Substitutions in a nanobody designed against a bacterial cupin

The target was a bacterial Cupin 2 domain-containing protein.

Target sequence: MPDNGNLLDRLPPPGGDESFDTLFERAGTRIERIVSHGHASPPGFWYDQEQAEWVIVVQGEAVLAFADGERREMRAGDWVTIAPHRRHRVESTGPATVWLAVHVDS

Starting nanobody (VHH), numbered sequentially and not by an antibody scheme: DVQLVESGGGLVQAGGSLRLSCAASGFTISSGMMYWGRQAPGKGREWVSGIRLNGGISYYASSVKGRFTISRDNAKNTLYLQMNNLKPEDTALYYCATIKPGAPASSDDDFYWGQGTQVTVSS

Folding the sequences together gives this model.
Amino acid sequence: MPDNGNLLDRLPPPGGDESFDTLFERAGTRIERIVSHGHASPPGFWYDQEQAEWVIVVQGEAVLAFADGERREMRAGDWVTIAPHRRHRVESTGPATVWLAVHVDS
Amino acid sequence: DVQLVESGGGLVQAGGSLRLSCAASGFTISSGMMYWGRQAPGKGREWVSGIRLNGGISYYASSVKGRFTISRDNAKNTLYLQMNNLKPEDTALYYCATIKPGAPASSDDDFYWGQGTQVTVSS
């Protein structure tokens, strides 16, 4: 893995799959870039993760939905911490939406 | 010509194990998400598990967490679901799916679907 870079470089073009790139991984911690172009979680699909997640929208916009009823409209600079096992889904994303996600063991 | 073909279903006693396979053709399992879903008789479809094909991060429905494991083998272009400690309520038609490139995932028509493989768990 490279030891430096820019999150906004070499974005995959629209029309393909959502992109996930691991930027850093050490014992119990994983940092990744996610690039979305209108992608969303399938209807009824909920993520349920062992690791805590801290995630920021670096560019673009997104809506996260949580099974407890909370919705978060996120634009560039907005971040959220997702507790382990807190069920969530991506309701919508805008074009060229770039996320940075940090996953840590609890 | 995208095709998803499931296999490995069958009849098993409660507490038993099965391993399902989903052979993909017409696209390469290399990026994006793939999913396992199931449909019990007379019920709607539900998602069981999902995996990010790049990086291998896996997700599970609460009803199967700790018992089911999703995985893939990129060289064989195949998705797997290992099902342990099976219960009668796991009885269903199991199918794999992936989102069509560029689709918003808003309806069933946004997915490629397999035909499914039947799992029957007897008590």
């Amino acid at each position: 893995m490279p030891d430096n870079g820019n999150l906004l470089d070499r974005l995959p073009p629209p029309g393909g799959d959502e992109s996930f790139d691991t930027l850093f991984e050490r014992a119990g911690t994983r940092i990744e870039r996610i690039v979305s172009h209108g992608h969303a979680s399938p209807p009824g699909f909920w993520y349920d993760q062992e690791q805590a997640e801290w995630v920021i929208v670096v560019q673009g916009e997104a809506v996260l939905a949580f099974a407890d009823g909370e919705r978060r409209e996120m634009r560039a600079g907005d971040w959220v911490t997702i507790a382990p096992h807190r069920r969530h889904r991506v309701e919508s994303t805008g074009p060229a939406t770039v996320w940075l996600a940090v996953h840590v063991d609890s | 010509d995208v095709q998803l073909v499931e296999s490995g279903g069958g009849l098993v006693q409660a507490g038993g194990s099965l391993r399902l396979s989903c052979a993909a053709s017409g696209f390469t399992i290399s990026s994006g998400m793939m999913y396992w879903g199931r449909q019990a008789p007379g019920k709607g479809r539900e998602w069981v598990s999902g995996i990010r094909l790049n990086g291998g991060i896996s997700y599970y429905a609460s009803s199967v967490k700790g018992r089911f494991t999703i995985s893939r083998d990129n060289a064989k272009n195949t998705l797997y679901l290992q099902m342990n400690n099976l219960k009668p309520e796991d009885t269903a038609l199991y199918y794999c799916a992936t989102i069509k490139p560029g689709a918003p995932a808003s309806s069933d028509d946004d997915f490629y679907w397999g035909q499914g493989t039947q799992v029957t768990v007897s008590s």

All structures and effects on binding were computed from a model's assessment of the interface, not measured.

1. The first design combined G32A in CDR1 of the binder with G55H in CDR2. In the starting parent, G32 grazed target D17 and E18, and G55 grazed target R30. When the pair was tried, predicted binding dropped, and the parent was kept. The model could not place the variant with confidence. Either glycine may have provided room or backbone freedom, but the two effects could not be separated.

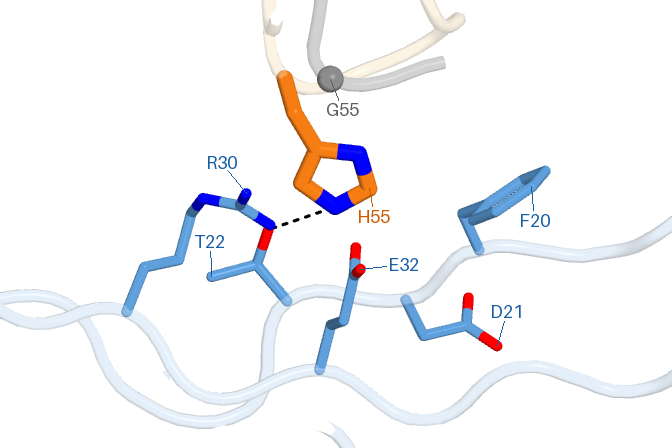
Binder G55H, with the old residue in gray, the new one in orange, and target F20, D21, T22, R30 and E32 in blue. The close-ups each come from a single predicted structure, whose polar contacts are dashed; the discussion ignores those that don't recur across predictions.

2. This design paired G55E with P104W in CDR3. Binder G55 had lain at the edge of target R30, and binder P104 had lightly touched target G38 and A40. Scoring the pair suggested poorer binding, so neither was retained. No reliable arrangement of the complex emerged. Exchanging a compact, rigid proline for tryptophan may have disturbed the loop, although the glutamate could also have contributed.

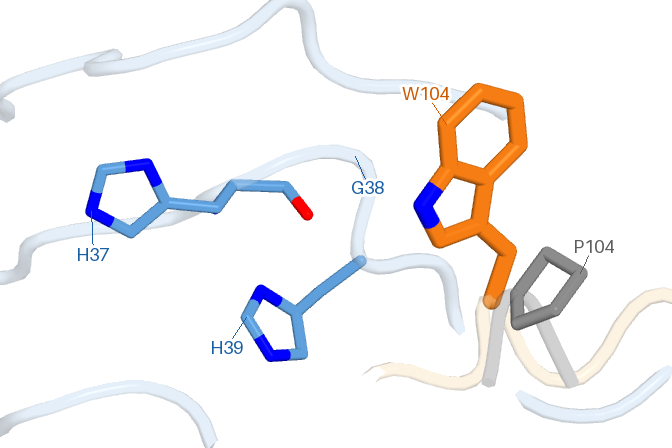
Binder P104W beside target H37, G38 and H39.

3. Next came R52E in CDR2 and P101N in CDR3. Binder R52 rested against target F20 and formed a salt bridge with target E32, close to the like charge of target R30. Binder P101 only brushed target G15 and D17. Together the substitutions weakened modelled binding and were discarded. The variant's position was uncertain, but a plausible cause was the charge reversal, which would turn attraction to target E32 into repulsion.

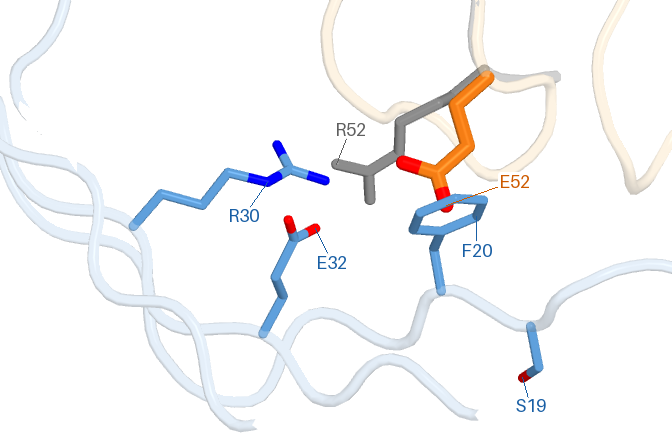
Binder R52E, overlaid on the parent's pose, with target S19, F20, R30 and E32.

4. The binder received I57Y in CDR2 and S106T in CDR3. Its I57 had leaned on target R30, while its S106 had just reached target P43. With these substitutions, binding rose according to the model, and the design became the parent. Binder Y57 kept the contact with target R30 and added a hydrogen bond to target E25, while T106 stayed at the fringe of target P43. Elsewhere, binder K65 lost its salt bridge to target D48. The new hydrogen bond may have helped, but neither substitution could be credited alone.

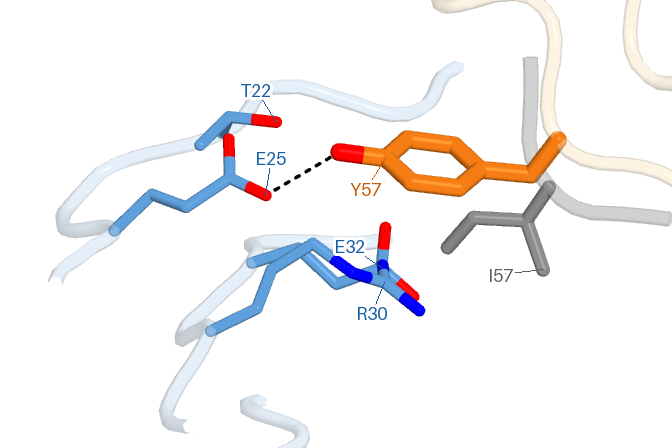
Binder I57Y among target T22, E25, R30 and E32.

5. This design carried Y59I in CDR2 and S107G in CDR3. Binder Y59 lay against target F45, Y47 and Q49, whereas binder S107 had only a glancing contact with target P43. The calculation suggested far poorer binding, and the parent stayed. No dependable pose was found. Isoleucine probably could not replace a broad ring against the target's aromatic side chains, though glycine might also have loosened CDR3.

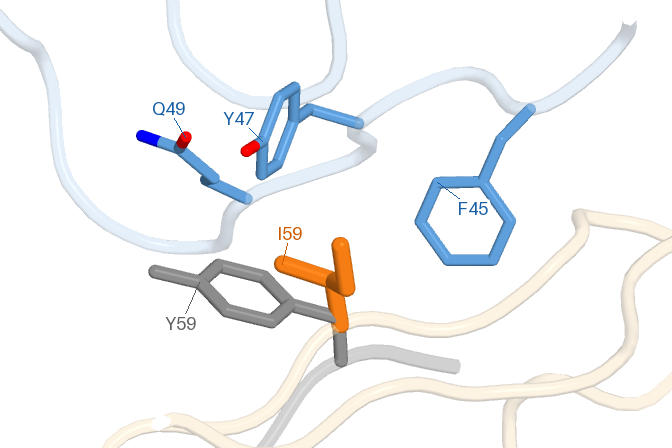
Binder Y59I with target F45, Y47 and Q49.

6. The substitutions G102S and F111Y both fell in CDR3. Binder G102 skimmed target G15 and G16, and binder F111 packed against target P42 and P43. The pair greatly weakened predicted binding and was dropped. The model settled on no clear complex. Each substitution added a hydroxyl group, which might have crowded the target's glycine loop in one case or disrupted nonpolar packing on its prolines in the other.

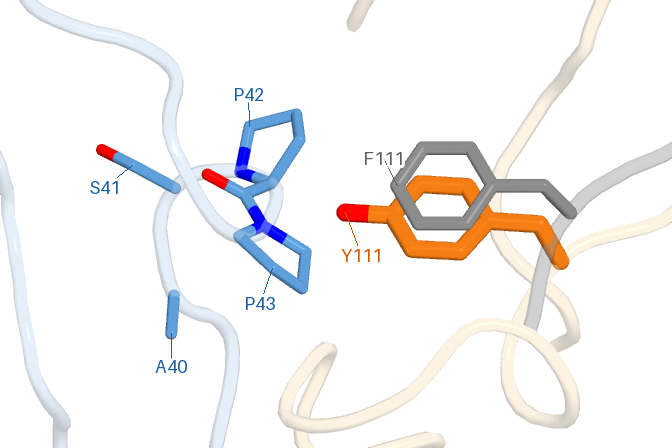
Binder F111Y beside target A40, S41, P42 and P43.

7. Here M33K in CDR1 accompanied G55D in CDR2. In the parent, M33 made only slight contact with target F45 and Y47, and G55 had no consistent partner. When these were tried, computed binding rose, and both entered the new parent. Binder K33 formed a salt bridge with target E18 and lay against target F20. Binder D55 sat near target E32, a normally unfavorable meeting of like charges. Lysine, with a hydrocarbon stem for the ring and a positive tip for the acid, was thus the likelier source of the gain, although it was not tested alone.

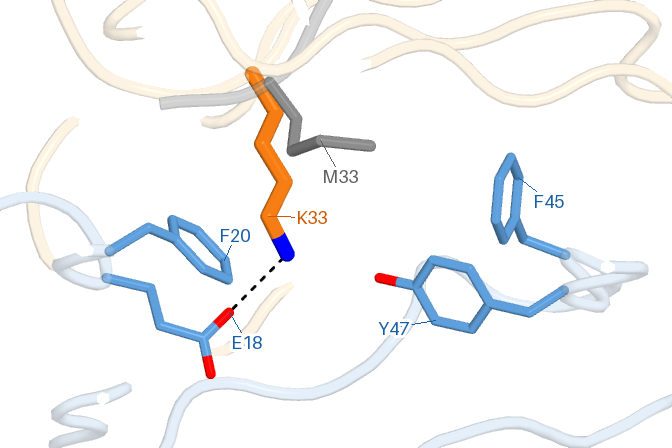
Binder M33K with target E18, F20, F45 and Y47.

8. The next design introduced G102A and A105V into CDR3. Binder G102 shared a backbone-to-backbone hydrogen bond with target G16, and binder A105 lightly contacted the target loop from A40 to P43. Scoring pointed to much poorer binding, and the parent was retained. The variant could not be docked reliably. Even these modest enlargements may have altered how CDR3 fitted against the target's loops.

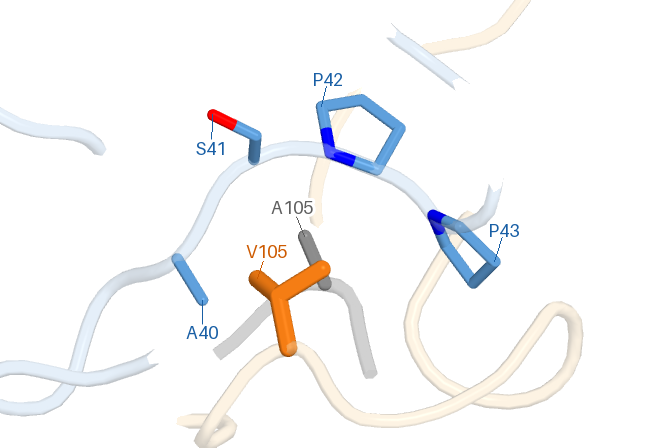
Binder A105V alongside target A40, S41, P42 and P43.

9. G32L was made alone, at a binder position whose backbone formed a hydrogen bond with target D17. This substitution sharply weakened predicted binding and was rejected. There was no trustworthy pose to inspect, but this time the loss belonged to position 32. Leucine probably demanded more space, or different backbone angles, than this part of CDR1 allowed, which would also fit the result of design 1.

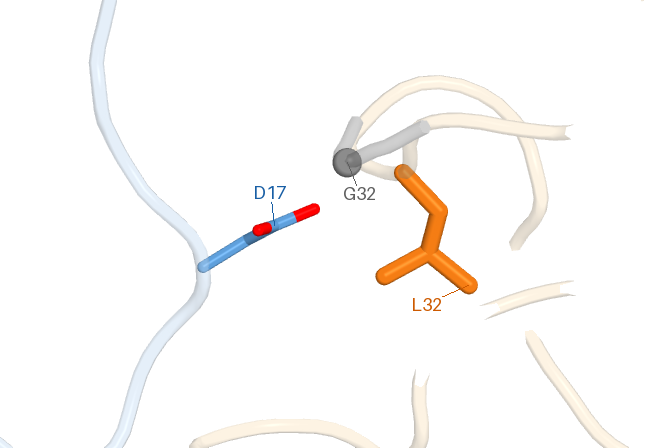
Binder G32L next to target D17.

10. Y35F removed the hydroxyl from a binder CDR1 ring that rested on target P42 and F45. With this substitution, binding held about steady in the model, and the parent kept its tyrosine. Binder F35 packed against the same target residues. The ring therefore appeared to do the useful work, with little contribution from the hydroxyl.

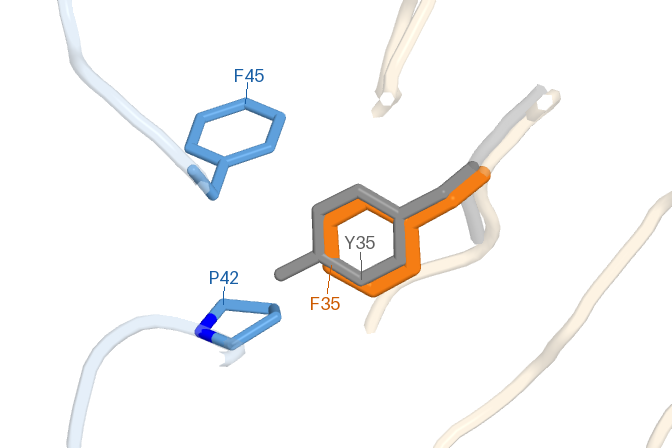
Binder Y35F with target P42 and F45.

11. A105L enlarged the binder alanine that skirted target A40, S41, P42 and P43. Evaluation of this single substitution suggested far poorer binding, so alanine stayed. The model gave no convincing placement. A branched aliphatic side chain may have fitted badly beside this target loop, as may the valine in design 8.

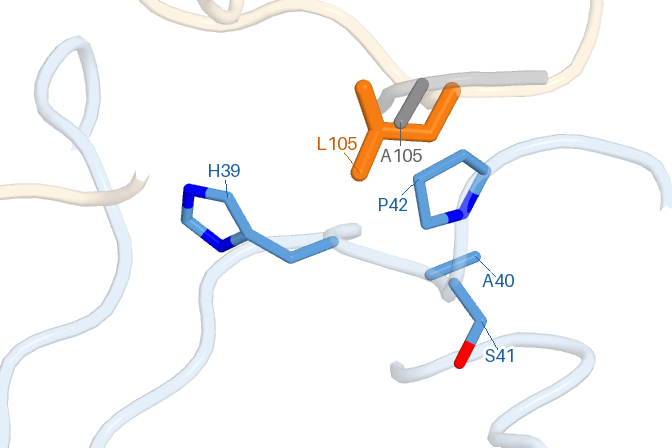
Binder A105L near target H39, A40, S41 and P42.

12. Y57I restored the binder's original residue at a position where the parent's tyrosine lay against target R30. The reversion strengthened predicted binding and gave a new parent, which still carried K33, D55 and T106. Binder I57 also lay against target R30, so the contacts did not explain the gain. The tyrosine's earlier hydrogen bond to target E25 was already absent before this substitution, suggesting that a residue's value could shift as its neighbors changed.

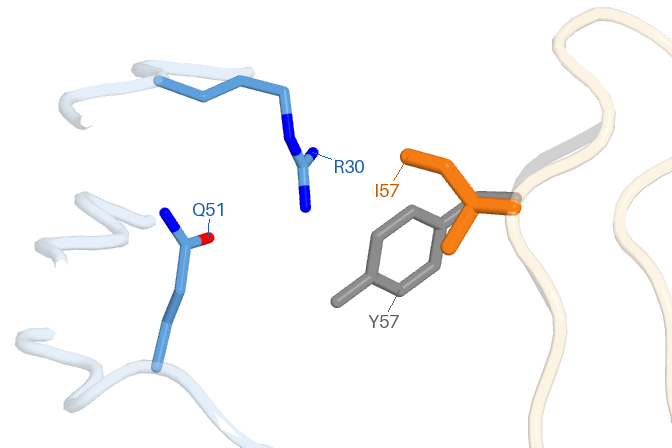
Binder Y57I with target R30 and Q51.

13. Y35R and Y59I replaced two binder rings at once. Y35 had packed against target P42 and F45, and Y59 against target F45 and Y47. When the pair was tried, modelled binding fell steeply, and neither was kept. The binding geometry was left unresolved. Loss of aromatic packing around target F45 was a reasonable explanation, consistent with the tolerance of Y35F and with the earlier design containing Y59I.

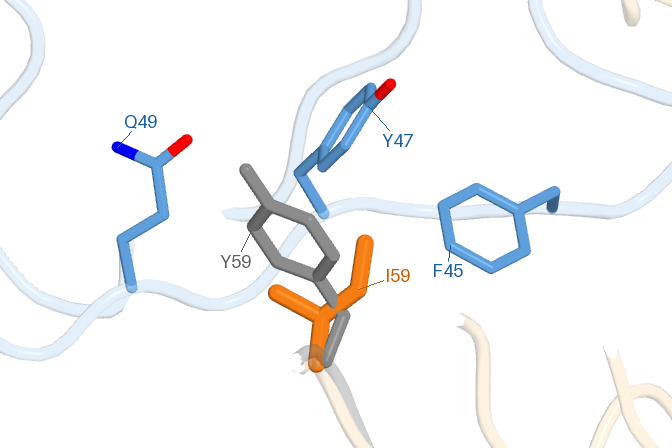
Binder Y59I, overlaid on the parent's pose, with target F45, Y47 and Q49.

14. P101H and A105H placed histidines in CDR3. Binder P101 had just reached target G15, and binder A105 had brushed target A40 through P43. Scoring suggested poorer binding, and the parent was unchanged. Binder H101 lightly touched target G15, G16 and D17, while H105 packed against target A40 and P42 and hydrogen-bonded to the A40 backbone. These added contacts did not account for the loss, which might have reflected removal of the proline's rigidity. Because histidine found room at position 105, size alone seemed not to explain the leucine result.

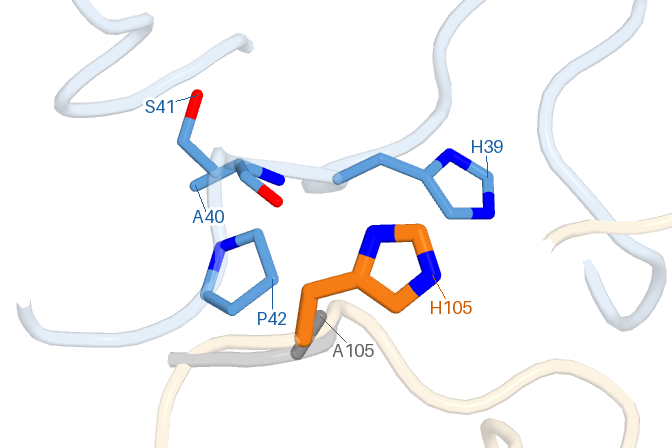
Binder A105H beside target H39, A40, S41 and P42.

15. This design joined Y35R to R52K. Binder Y35 sat on target P42 and F45, and binder R52 contacted target F20 and paired with target E32, near target R30. The substitutions severely weakened computed binding and were set aside. No pose was secure enough to interpret. Lysine preserved the charge at position 52 but perhaps lacked arginine's reach and flat end group, while losing the ring at position 35 could equally have been responsible.

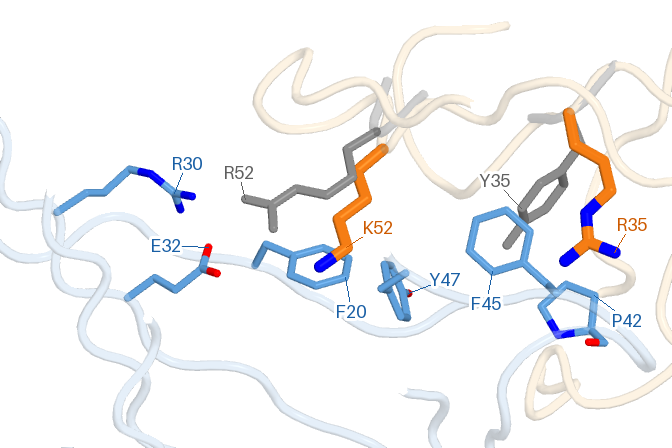
Binder R52K and Y35R, overlaid on the parent's pose, with target F20, R30, E32, P42, F45 and Y47.

16. R52L changed only the binder arginine that lay against target F20, near target R30, and formed the salt bridge to target E32. With leucine there, predicted binding dropped heavily, so arginine remained. The complex could not be modelled with confidence. Any relief of repulsion from target R30 was apparently outweighed by losing the salt bridge and arginine's shape, and a hydrophobic partner for target F20 seemed insufficient.

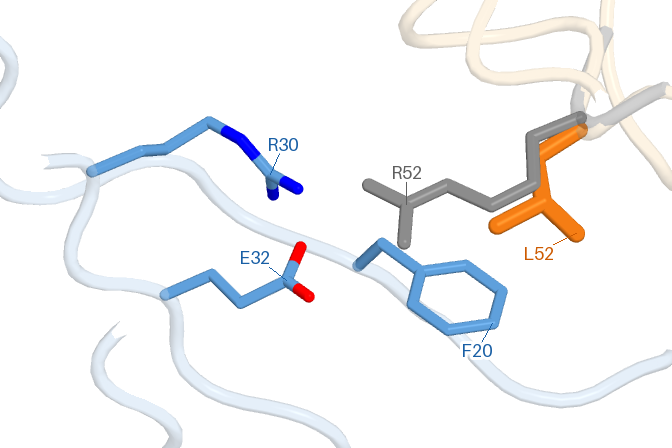
Binder R52L, overlaid on the parent's pose, with target F20, R30 and E32.

17. G102D put an acidic side chain on the binder glycine whose backbone, in this parent, hydrogen-bonded to that of target G15. The model's assessment suggested poorer binding, and glycine was kept. Binder D102 packed against target G15 and made a hydrogen bond to its backbone, but the pairing of the two backbones was no longer seen. Taken with the serine and alanine designs, this suggested that glycine best allowed the loops to approach closely.

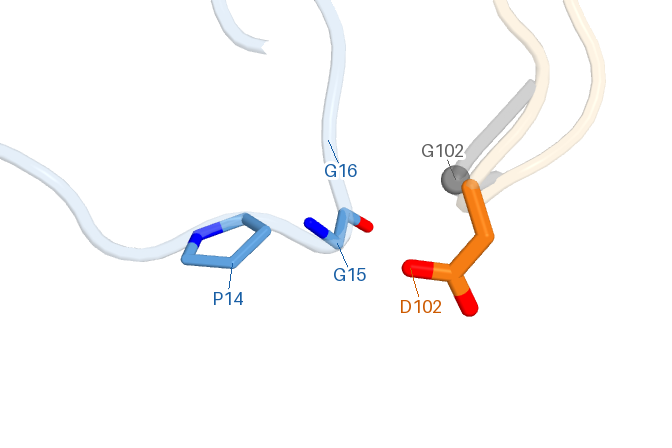
Binder G102D with target P14, G15 and G16.

18. G32R was combined with Y59W. Binder G32 had grazed target D17, and binder Y59 had rested on target F45 and Y47. The pair greatly weakened expected binding and was not adopted. The model found no reliable way to seat the variant. Losing G32 may have been enough, given the G32L result, so the effect of a larger ring at position 59 remained unknown.

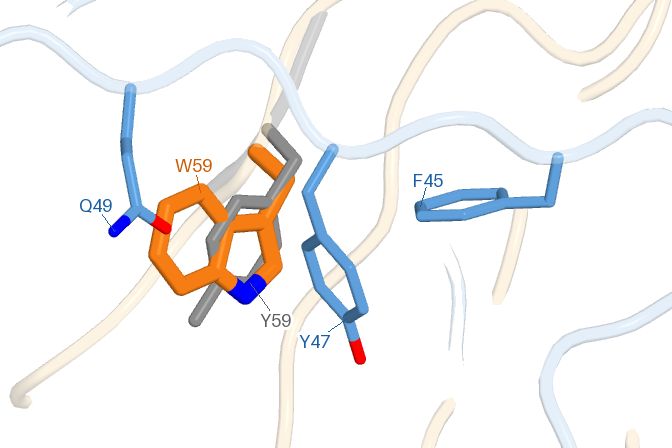
Binder Y59W beside target F45, Y47 and Q49.

The best overall was design 12, which differed from the start by M33K, G55D and S106T. Its predicted binding was far better than that of the starting nanobody, although confidence in the modelled interface was only moderate.

Final sequence: DVQLVESGGGLVQAGGSLRLSCAASGFTISSGKMYWGRQAPGKGREWVSGIRLNDGISYYASSVKGRFTISRDNAKNTLYLQMNNLKPEDTALYYCATIKPGAPATSDDDFYWGQGTQVTVSS

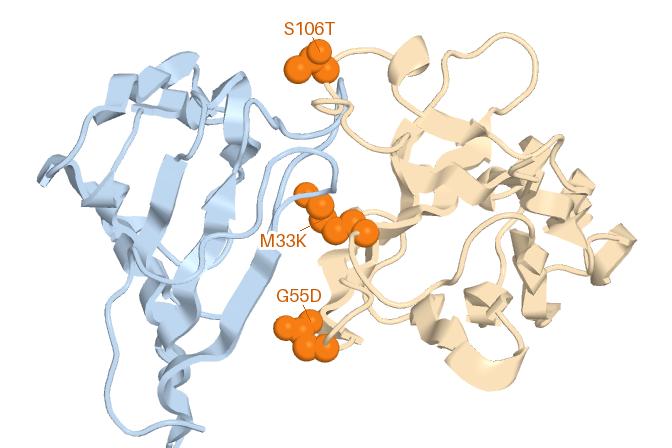
The whole final complex, with the target in pale blue, the binder in pale orange, and the side chains that differ from the start as orange spheres.

The predictions favored a binder that covered target P42, F45 and Y47 with aromatic rings. Binder Y35 and framework W47 met target P42 and F45, binder Y59 met target F45 and Y47, and binder F111 met target P42. Phenylalanine served about as well as tyrosine at position 35.

They also favored long, positive side chains facing the acids around target F20. Binder K33 paired with target D17 and E18, binder R52 paired with target E32, and both lay against the F20 ring. At binder position 57, isoleucine was preferred to tyrosine against target R30 in the final background. Binder N54 hydrogen-bonded to the backbone of target F20, and binder K65 formed a salt bridge with target E50, though neither was varied. Binder D55 and T106 were carried along without separate evidence of benefit.

Where the binder approached the target's loops, the predictions favored keeping glycine at positions 32 and 102 and alanine at 105. The clearest substitutions to avoid were G32L, R52L, A105L and, less severely, G102D, each of which lowered predicted binding alone. Removing the rings at 35 or 59, replacing the prolines at 101 or 104, and introducing Y59W or F111Y also accompanied predicted losses, but only in paired designs.